Changing an antibody one residue at a time against a DUF4160 protein

A phenylalanine offers its aromatic ring from the side of a helix otherwise rich in lysine and glutamate. It belongs to the target, a DUF4160 domain-containing protein from Cyanophyceae, and the binder facing it is an antibody Fv. Every structure and outcome here comes from computation, and none has been measured.

The target sequence, which may be one domain of the protein: MPTVFNDNGFRGMVYPNDHDPVHVHAYKRGSQAKINAKTLELIAVMGEYSKKDLKKAKQLTAKYQAVIFEKWEELYG

The starting antibody: VH: QVQLVQSGSELKKPGASVKVSCKASEYLETIPRMNWVKQAPGQGFEWMGWIPVKDGEATYAQGFTGRFVFSLDTSVSTAYLQISSLKAEDTATYYCANVKYGAFLYWGQGTTVTVSS VL: DVVMTQTPPSLPVNPGEPASISCRSSQSLLLDDDTNYLHWYLQKPGQSPQLLIYKASNRASGVPDRFSGSGSGTDFTLKISWVEAEDVGVYFCSQSLHTPPTFGGGTKLEIK

A model of the two together, with the target as the first chain:
Amino acid sequence: MPTVFNDNGFRGMVYPNDHDPVHVHAYKRGSQAKINAKTLELIAVMGEYSKKDLKKAKQLTAKYQAVIFEKWEELYG
Amino acid sequence: QVQLVQSGSELKKPGASVKVSCKASEYLETIPRMNWVKQAPGQGFEWMGWIPVKDGEATYAQGFTGRFVFSLDTSVSTAYLQISSLKAEDTATYYCANVKYGAFLYWGQGTTVTVSS
Amino acid sequence: DVVMTQTPPSLPVNPGEPASISCRSSQSLLLDDDTNYLHWYLQKPGQSPQLLIYKASNRASGVPDRFSGSGSGTDFTLKISWVEAEDVGVYFCSQSLHTPPTFGGGTKLEIK
């Protein structure tokens, strides 16, 4: 599975067979946030994700936006 | 192999508008995103943003969120850069480009826009 | 934004001599899949840029093997094992890990 970032204790991943919109899964300590890569809006949380961690995950999603889109396009054409 | 052919260079006065075209040798639908890159005279390159072909909703780099508009016409396999209210600082060569291998692999030949009073 | 610092800004070289260009980034360009998102371009006089090296060390199609890239993290080098007259132009490094992608200031290679 393509990793798109590993930064500040967060691992960002793009999964095969996901659907629009383009999004990233940001993992920290067994929890994950699913974040829209274009709008940076939260789509879903699994587990516990503090407000502070969510803010950082959105910042990282913005920071790595180009790589996220590149990896998504490699998976989906 | 993608070939990108841009419209010809232009001389403009401040306050005018310009629309640069970038025609792709393949259908635009096979290109995920078109990027635009600015090179001021004697300077390096500055990424301006991209426009995804699927939804046509451009992303602009900071500094290019005002007077700059990316658009597409898939019927003629062409992407466009429009610059309104031209300023002297807009004098530059503008490139369309496609990413492969994480890098800009395919570049248009460039369109030089000169803004002078 | 990630700052890309190239040295030297100008590089006069005799034909047949080696050349070396340094690129340093303000943040690491290494992803944990061991890929460095650092690229090298050559802009020959009057032309658009052409990709030479992608992801630190991979030569683009058609690029002679006298060009090589090395480095990791924040420090990268482009080497030309022997310079030919056709190598004249401005060399740029660029990073694509962090948004926005950014470019170095360029190194002008000239024949002495």

Antibody residues carry the prefix H: for the heavy chain or L: for the light chain, and target residues have no prefix. Numbering runs sequentially along each chain and follows no antibody scheme.

In the starting model, the heavy chain meets that phenylalanine, Phe69, with H:Arg33 and H:Trp50, and sets acidic side chains against Lys38 in a target loop. The light chain lies along the helix from Lys63 to Lys71 and also reaches Thr3, Val4 and Asn6 near the target's N-terminus. Each round makes one change to the incumbent, the best design so far, and is judged against it.

Round 1 tries L:Leu97Lys in CDR-L3, where the leucine rests against Tyr64 and Val67 on the helix. Predicted affinity is about the same, and the starting design remains the incumbent. The lysine keeps the Tyr64 contact and gives up Val67. Nearby, L:Leu31 trades Val4 for Tyr64, and hydrogen bonds from L:Gln27 to Lys63 and from L:Thr99 to the Gln65 backbone disappear. Lysine's long hydrocarbon stem can probably stand in for part of a leucine.

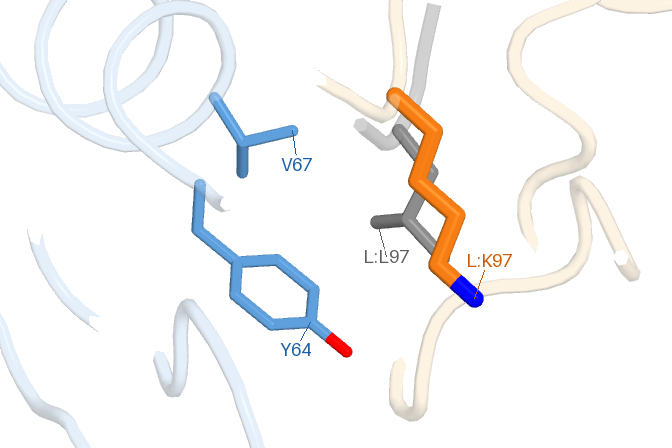
L:Leu97Lys beside Tyr64 and Val67, with the old side chain in gray, the new one in orange and target residues in blue. Only one of the repeated predictions is pictured each time, with dashes for its possible hydrogen bonds; the description keeps to bonds found in a majority of the models.

In round 2, L:Asp32Gly removes a CDR-L1 side chain that touches Thr3 and Asn6 and hydrogen-bonds to the latter. This leaves predicted affinity essentially level, so the change is not kept. Glycine makes no lasting contact, and neighbouring L:Asp33 loses its salt bridge to Lys71. These polar interactions seem to bring little net benefit, perhaps because water can satisfy the same groups.

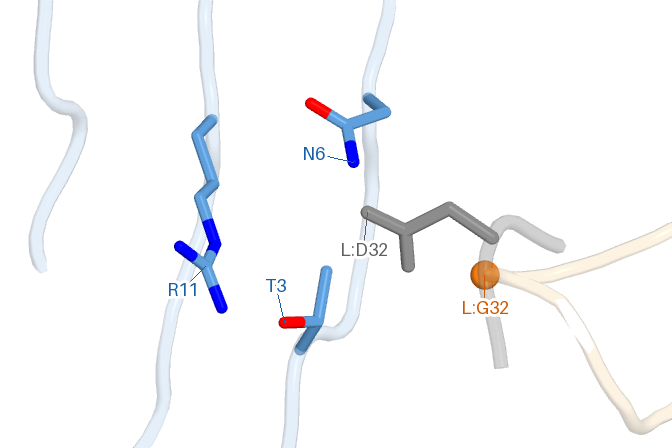
L:Asp32Gly with target residues Thr3, Asn6 and Arg11.

Round 3 neutralizes a charge in CDR-H2 with H:Glu57Gln. The glutamate forms both a salt bridge and a backbone hydrogen bond with Lys38. There is no appreciable shift in predicted affinity, and the incumbent stays. Glutamine retains the hydrogen bond without the salt bridge. Since H:Asp55 also pairs with Lys38, a second negative charge may be redundant.

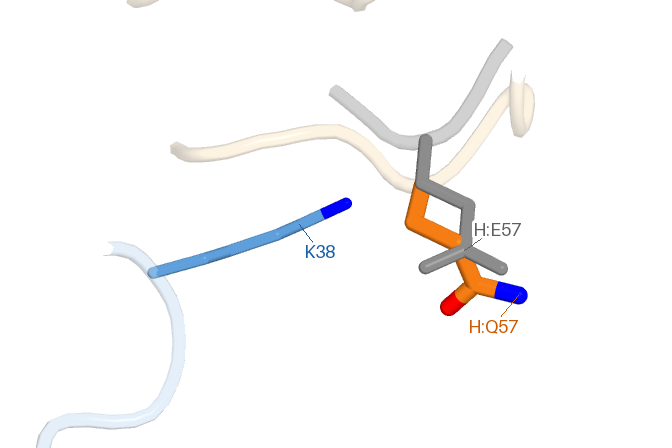
H:Glu57Gln next to the target's Lys38.

Round 4 turns to CDR-H1 with H:Arg33Leu. The arginine lies against Phe69 and Glu73 and makes a salt bridge with that glutamate. Predicted affinity is far lower, and the change is dropped. The variant cannot be placed reliably on the target, so its contacts are unknown. Leucine is hydrophobic enough to suit a phenyl ring, but it likely lacks the reach and charge that Glu73 calls for.

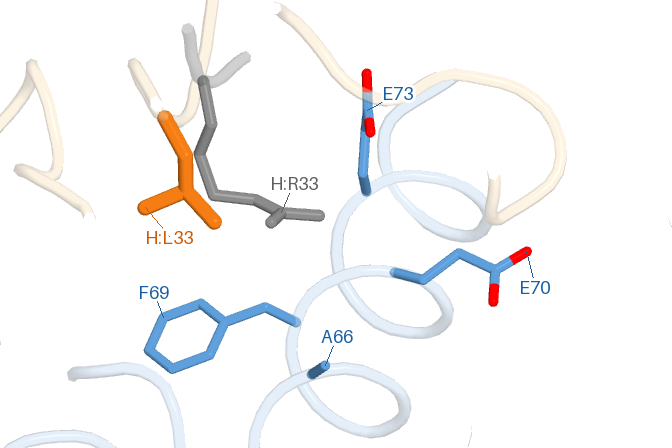
H:Arg33Leu with Ala66, Phe69, Glu70 and Glu73 of the target.

Round 5, L:Asp32Trp, puts a large ring system in place of the aspartate that contacts Thr3 and Asn6. The result is lower predicted affinity, so aspartate stays. No dependable arrangement of the complex emerges. Because glycine is tolerated here, the added bulk is a more plausible cause than the missing aspartate: a position can spare its side chain and still have little room.

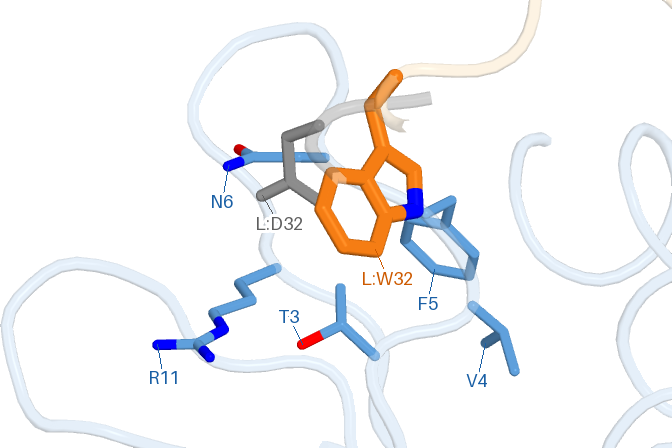
L:Asp32Trp near the target stretch from Thr3 to Asn6, along with Arg11.

In round 6, H:Arg33Tyr offers an aromatic ring where arginine spans Phe69 and Glu73. Predicted affinity comes out much lower, and the incumbent is unchanged. The modelled complex is too uncertain to read contacts from. Tyrosine could in principle stack on a phenylalanine and donate a hydrogen bond to a glutamate, but that apparently does not replace a flexible, positively charged side chain.

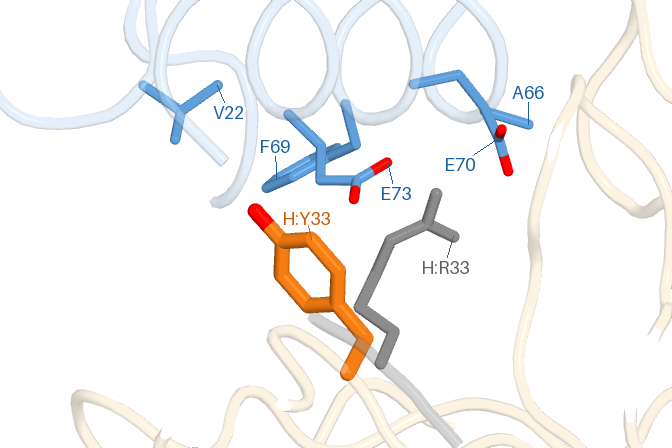
H:Arg33Tyr among target residues Val22, Ala66, Phe69, Glu70 and Glu73.

Round 7 makes L:Leu31Gly, removing the CDR-L1 leucine that leans on Val4 in a target strand. The variant has far lower predicted affinity and is set aside. Its position on the target is unresolved. Glycine takes away a hydrophobic contact and also frees the backbone, and either effect could unsettle this loop.

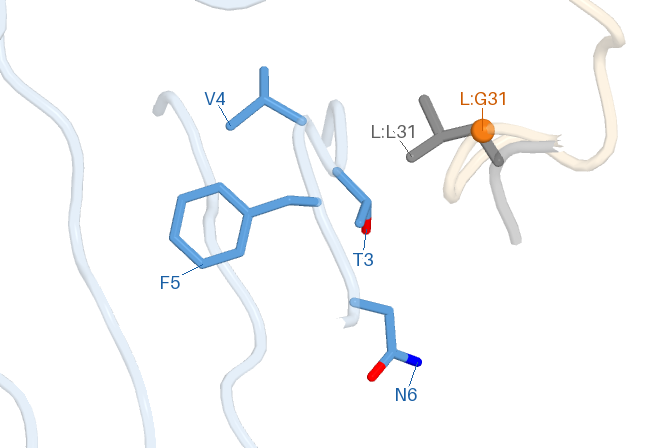
L:Leu31Gly laid onto the earlier design's pose, with Thr3, Val4, Phe5 and Asn6 of the target.

Round 8 tests H:Pro52Phe in CDR-H2, where the proline only grazes Lys38. Predicted affinity is higher, and this variant becomes the incumbent. The new ring packs against both Lys38 and Phe69, although H:Glu57 loses its backbone hydrogen bond to Lys38. The gain probably comes from covering nonpolar surface on the lysine stem and the target's ring that proline is too short to reach.

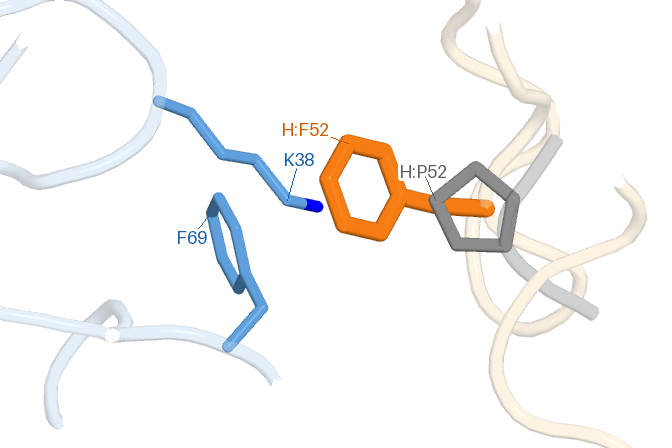
H:Pro52Phe with the target's Lys38 and Phe69.

Round 9 enlarges that ring, now seated against Lys38 and Phe69, with H:Phe52Trp. Against the new incumbent, predicted affinity is lower, so phenylalanine is retained. Tryptophan touches the same residues, while across the interface L:Thr99 stops packing against Gln65. The larger indole may nudge the antibody out of its preferred seating without finding a new partner.

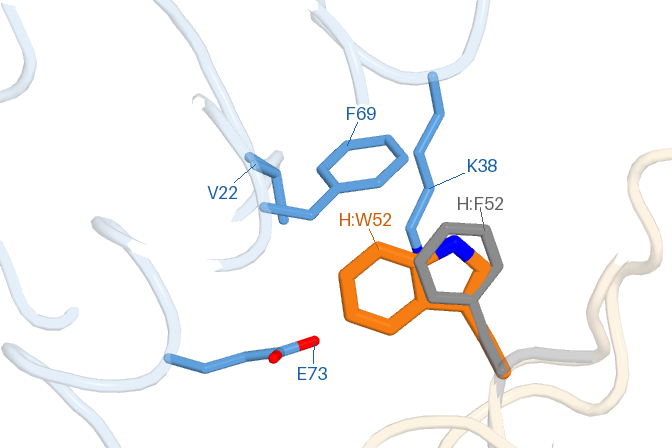
H:Phe52Trp with Val22, Lys38, Phe69 and Glu73 of the target.

Round 10 brings L:His98Trp to CDR-L3, where the histidine sits against Lys63 and Tyr64. This gives lower predicted affinity and is not carried forward. Tryptophan keeps both contacts, but the hydrogen bond between L:Gln27 and Lys63 is lost. Its fused rings may be awkwardly large here, though the contacts alone do not establish that.

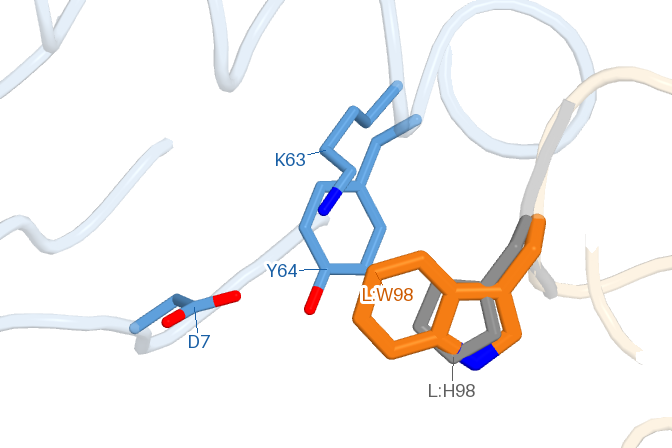
L:His98Trp alongside target residues Asp7, Lys63 and Tyr64.

In round 11, L:Leu31Ala shortens the leucine on Val4 to a methyl group. Predicted affinity is much lower, and leucine stays. Alanine has no stable contact with the target, and L:Asp32 loses its hydrogen bond to Asn6. Alanine lacks glycine's unusual flexibility yet also fares badly, which points to leucine's hydrophobic bulk as the likely missing ingredient in both variants.

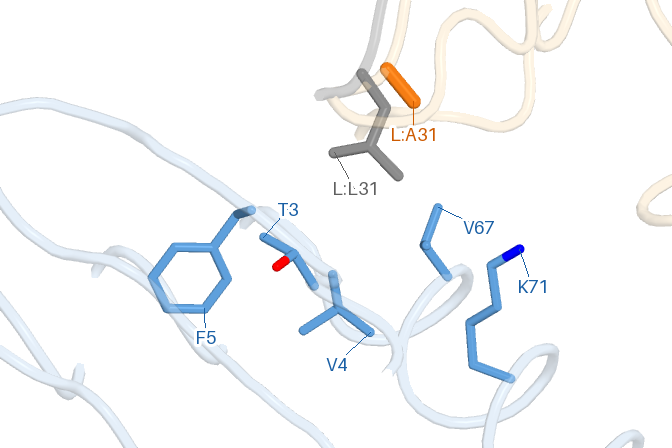
L:Leu31Ala with the target's Thr3, Val4, Phe5, Val67 and Lys71.

Round 12 introduces L:Leu97Pro at a leucine that, in the incumbent, packs against Tyr64. With predicted affinity far lower, the change is discarded. Proline merely brushes Lys63, Tyr64 and Val67. In CDR-L1, L:Leu31 moves from Val4 to Val67, and L:Asp32 no longer packs against Asn6. Given that lysine is tolerated in round 1, the position seems to need a side chain long enough to reach Tyr64, a backbone free of proline's constraint, or both.

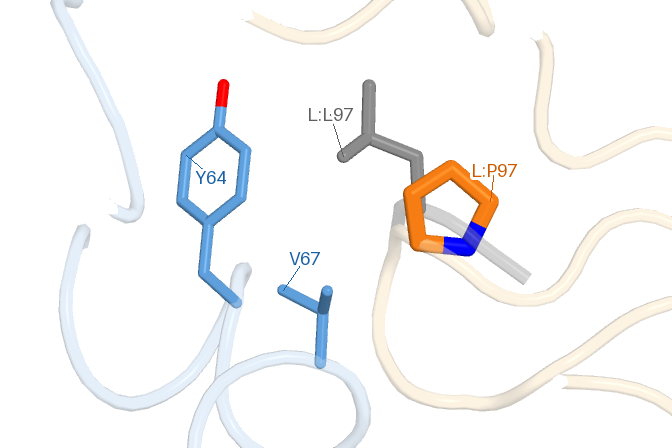
L:Leu97Pro opposite Tyr64 and Val67 of the target.

Round 13 replaces the histidine against Lys63 and Tyr64 through L:His98Phe. The variant shows higher predicted affinity and takes over as incumbent, carrying H:Pro52Phe with it. Phenylalanine has the same partners, while L:Gln27 loses its hydrogen bond to Lys63 and L:Thr99 loses one to that residue's backbone. A single nonpolar ring may suit the lysine stem and the tyrosine better than polar histidine or bulky tryptophan does. The L:Gln27 bond vanishes with both phenylalanine and tryptophan, so its loss alone cannot explain round 10.

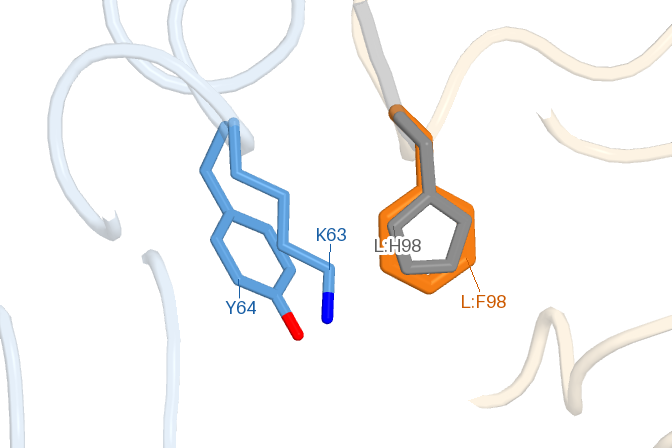
L:His98Phe with target residues Lys63 and Tyr64.

Round 14, H:Phe52Tyr, adds a hydroxyl to the ring that contacts Lys38 and Phe69. Predicted affinity is lower, and the incumbent holds. Tyrosine keeps Phe69 but exchanges Lys38 for Val22, and H:Lys54 comes to rest against Asp20. Accommodating the polar hydroxyl may draw the ring off Lys38, a cost that the new contacts apparently do not repay.

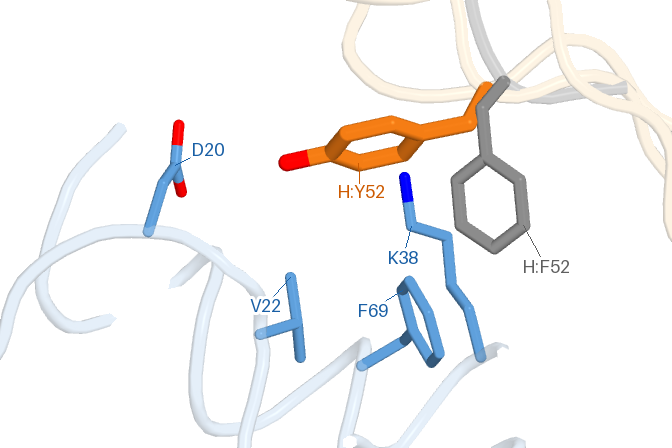
H:Phe52Tyr amid the target's Asp20, Val22, Lys38 and Phe69.

Round 15 reverses a charge with H:Arg33Asp, at the arginine that touches Phe69 and pairs with Glu73. Far lower predicted affinity follows, and arginine is kept. The prediction yields no trustworthy placement of the antibody. A short acidic side chain would be expected to forfeit the packing and the salt bridge, and it may also be repelled by Glu70 and Glu73.

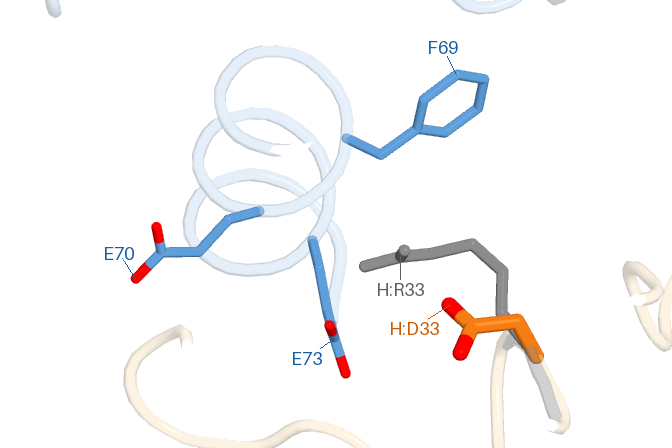
H:Arg33Asp with Phe69, Glu70 and Glu73 of the target.

Round 16 tries L:Pro101Leu at a CDR-L3 proline that has no consistent contact with the target. Predicted affinity is higher, so the change joins H:Pro52Phe and L:His98Phe in the incumbent. Leucine makes only glancing contact with Ala66. The hydrogen bond from L:Gln27 to Lys63 returns, while packing is lost between H:Glu57 and Lys38 and between L:Asp32 and Asn6. These small shifts do not clearly explain the gain, though replacing proline may let the loop settle more comfortably on the helix.

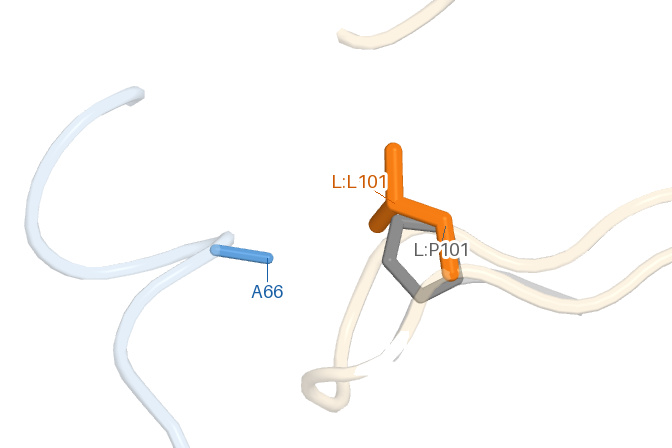
L:Pro101Leu near the target's Ala66.

Round 17 applies H:Phe52Tyr to this updated incumbent, in which the phenylalanine still lies against Lys38 and Phe69. Once more predicted affinity is lower, and phenylalanine stays. Tyrosine again leaves Lys38 for Val22 while holding Phe69. This time H:Arg33 gains packing against Glu73, as does L:Thr99 against Gln65. The same outcome in two backgrounds suggests that the penalty is local to the hydroxyl.

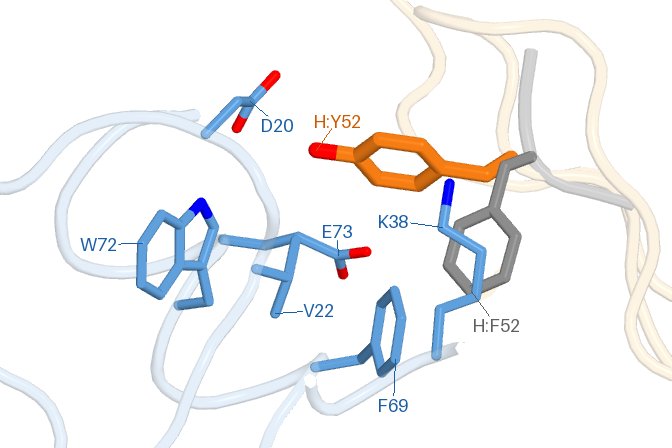
H:Phe52Tyr with target residues Asp20, Val22, Lys38, Phe69, Trp72 and Glu73.

The best design overall combines H:Pro52Phe, L:His98Phe and L:Pro101Leu. Its predicted affinity is far higher than that of the starting antibody, and its interface is modelled with confidence.

The final sequence: VH: QVQLVQSGSELKKPGASVKVSCKASEYLETIPRMNWVKQAPGQGFEWMGWIFVKDGEATYAQGFTGRFVFSLDTSVSTAYLQISSLKAEDTATYYCANVKYGAFLYWGQGTTVTVSS VL: DVVMTQTPPSLPVNPGEPASISCRSSQSLLLDDDTNYLHWYLQKPGQSPQLLIYKASNRASGVPDRFSGSGSGTDFTLKISWVEAEDVGVYFCSQSLFTPLTFGGGTKLEIK

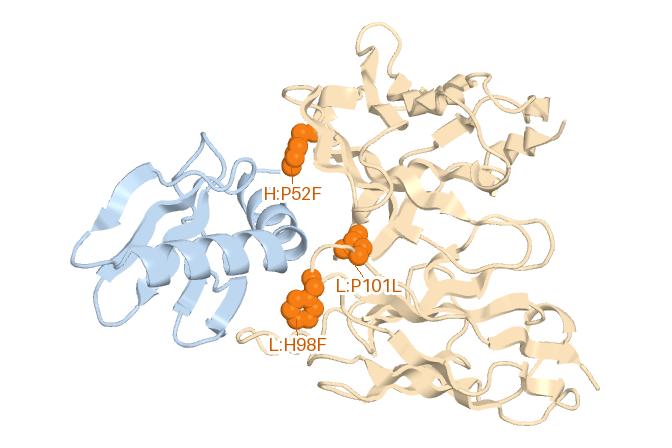
The whole final complex, with the target in pale blue, the antibody in pale orange and the side chains that differ from the start as orange spheres.

For this target, the predictions favor a binder that covers the nonpolar parts of the helix and answers Glu73 with a long, positive side chain. Arginine at H:33 does both, and leucine, tyrosine and aspartate all fall far short of it. On the light chain, L:31 calls for leucine's hydrophobic bulk against Val4, and L:97 for a side chain that reaches Tyr64, whether leucine or lysine. Phenylalanine is the preferred residue among those tried at H:52, against Lys38 and Phe69, and at L:98, against Lys63 and Tyr64. Leucine is favored over proline at L:101, near Ala66.

Around these positions, the final model has H:Trp50 against Gln65, Ala66 and Phe69, and salt bridges from H:Lys54 to Asp20, H:Asp55 to Lys38, L:Asp33 to Lys71 and L:Lys55 to Glu74, although their individual worth is untested. The charge at H:57 and the side chain at L:32 each appear dispensable. The predictions argue against shrinking L:31, putting proline at L:97, adding a hydroxyl to the ring at H:52, and placing tryptophan at H:52, L:32 or L:98.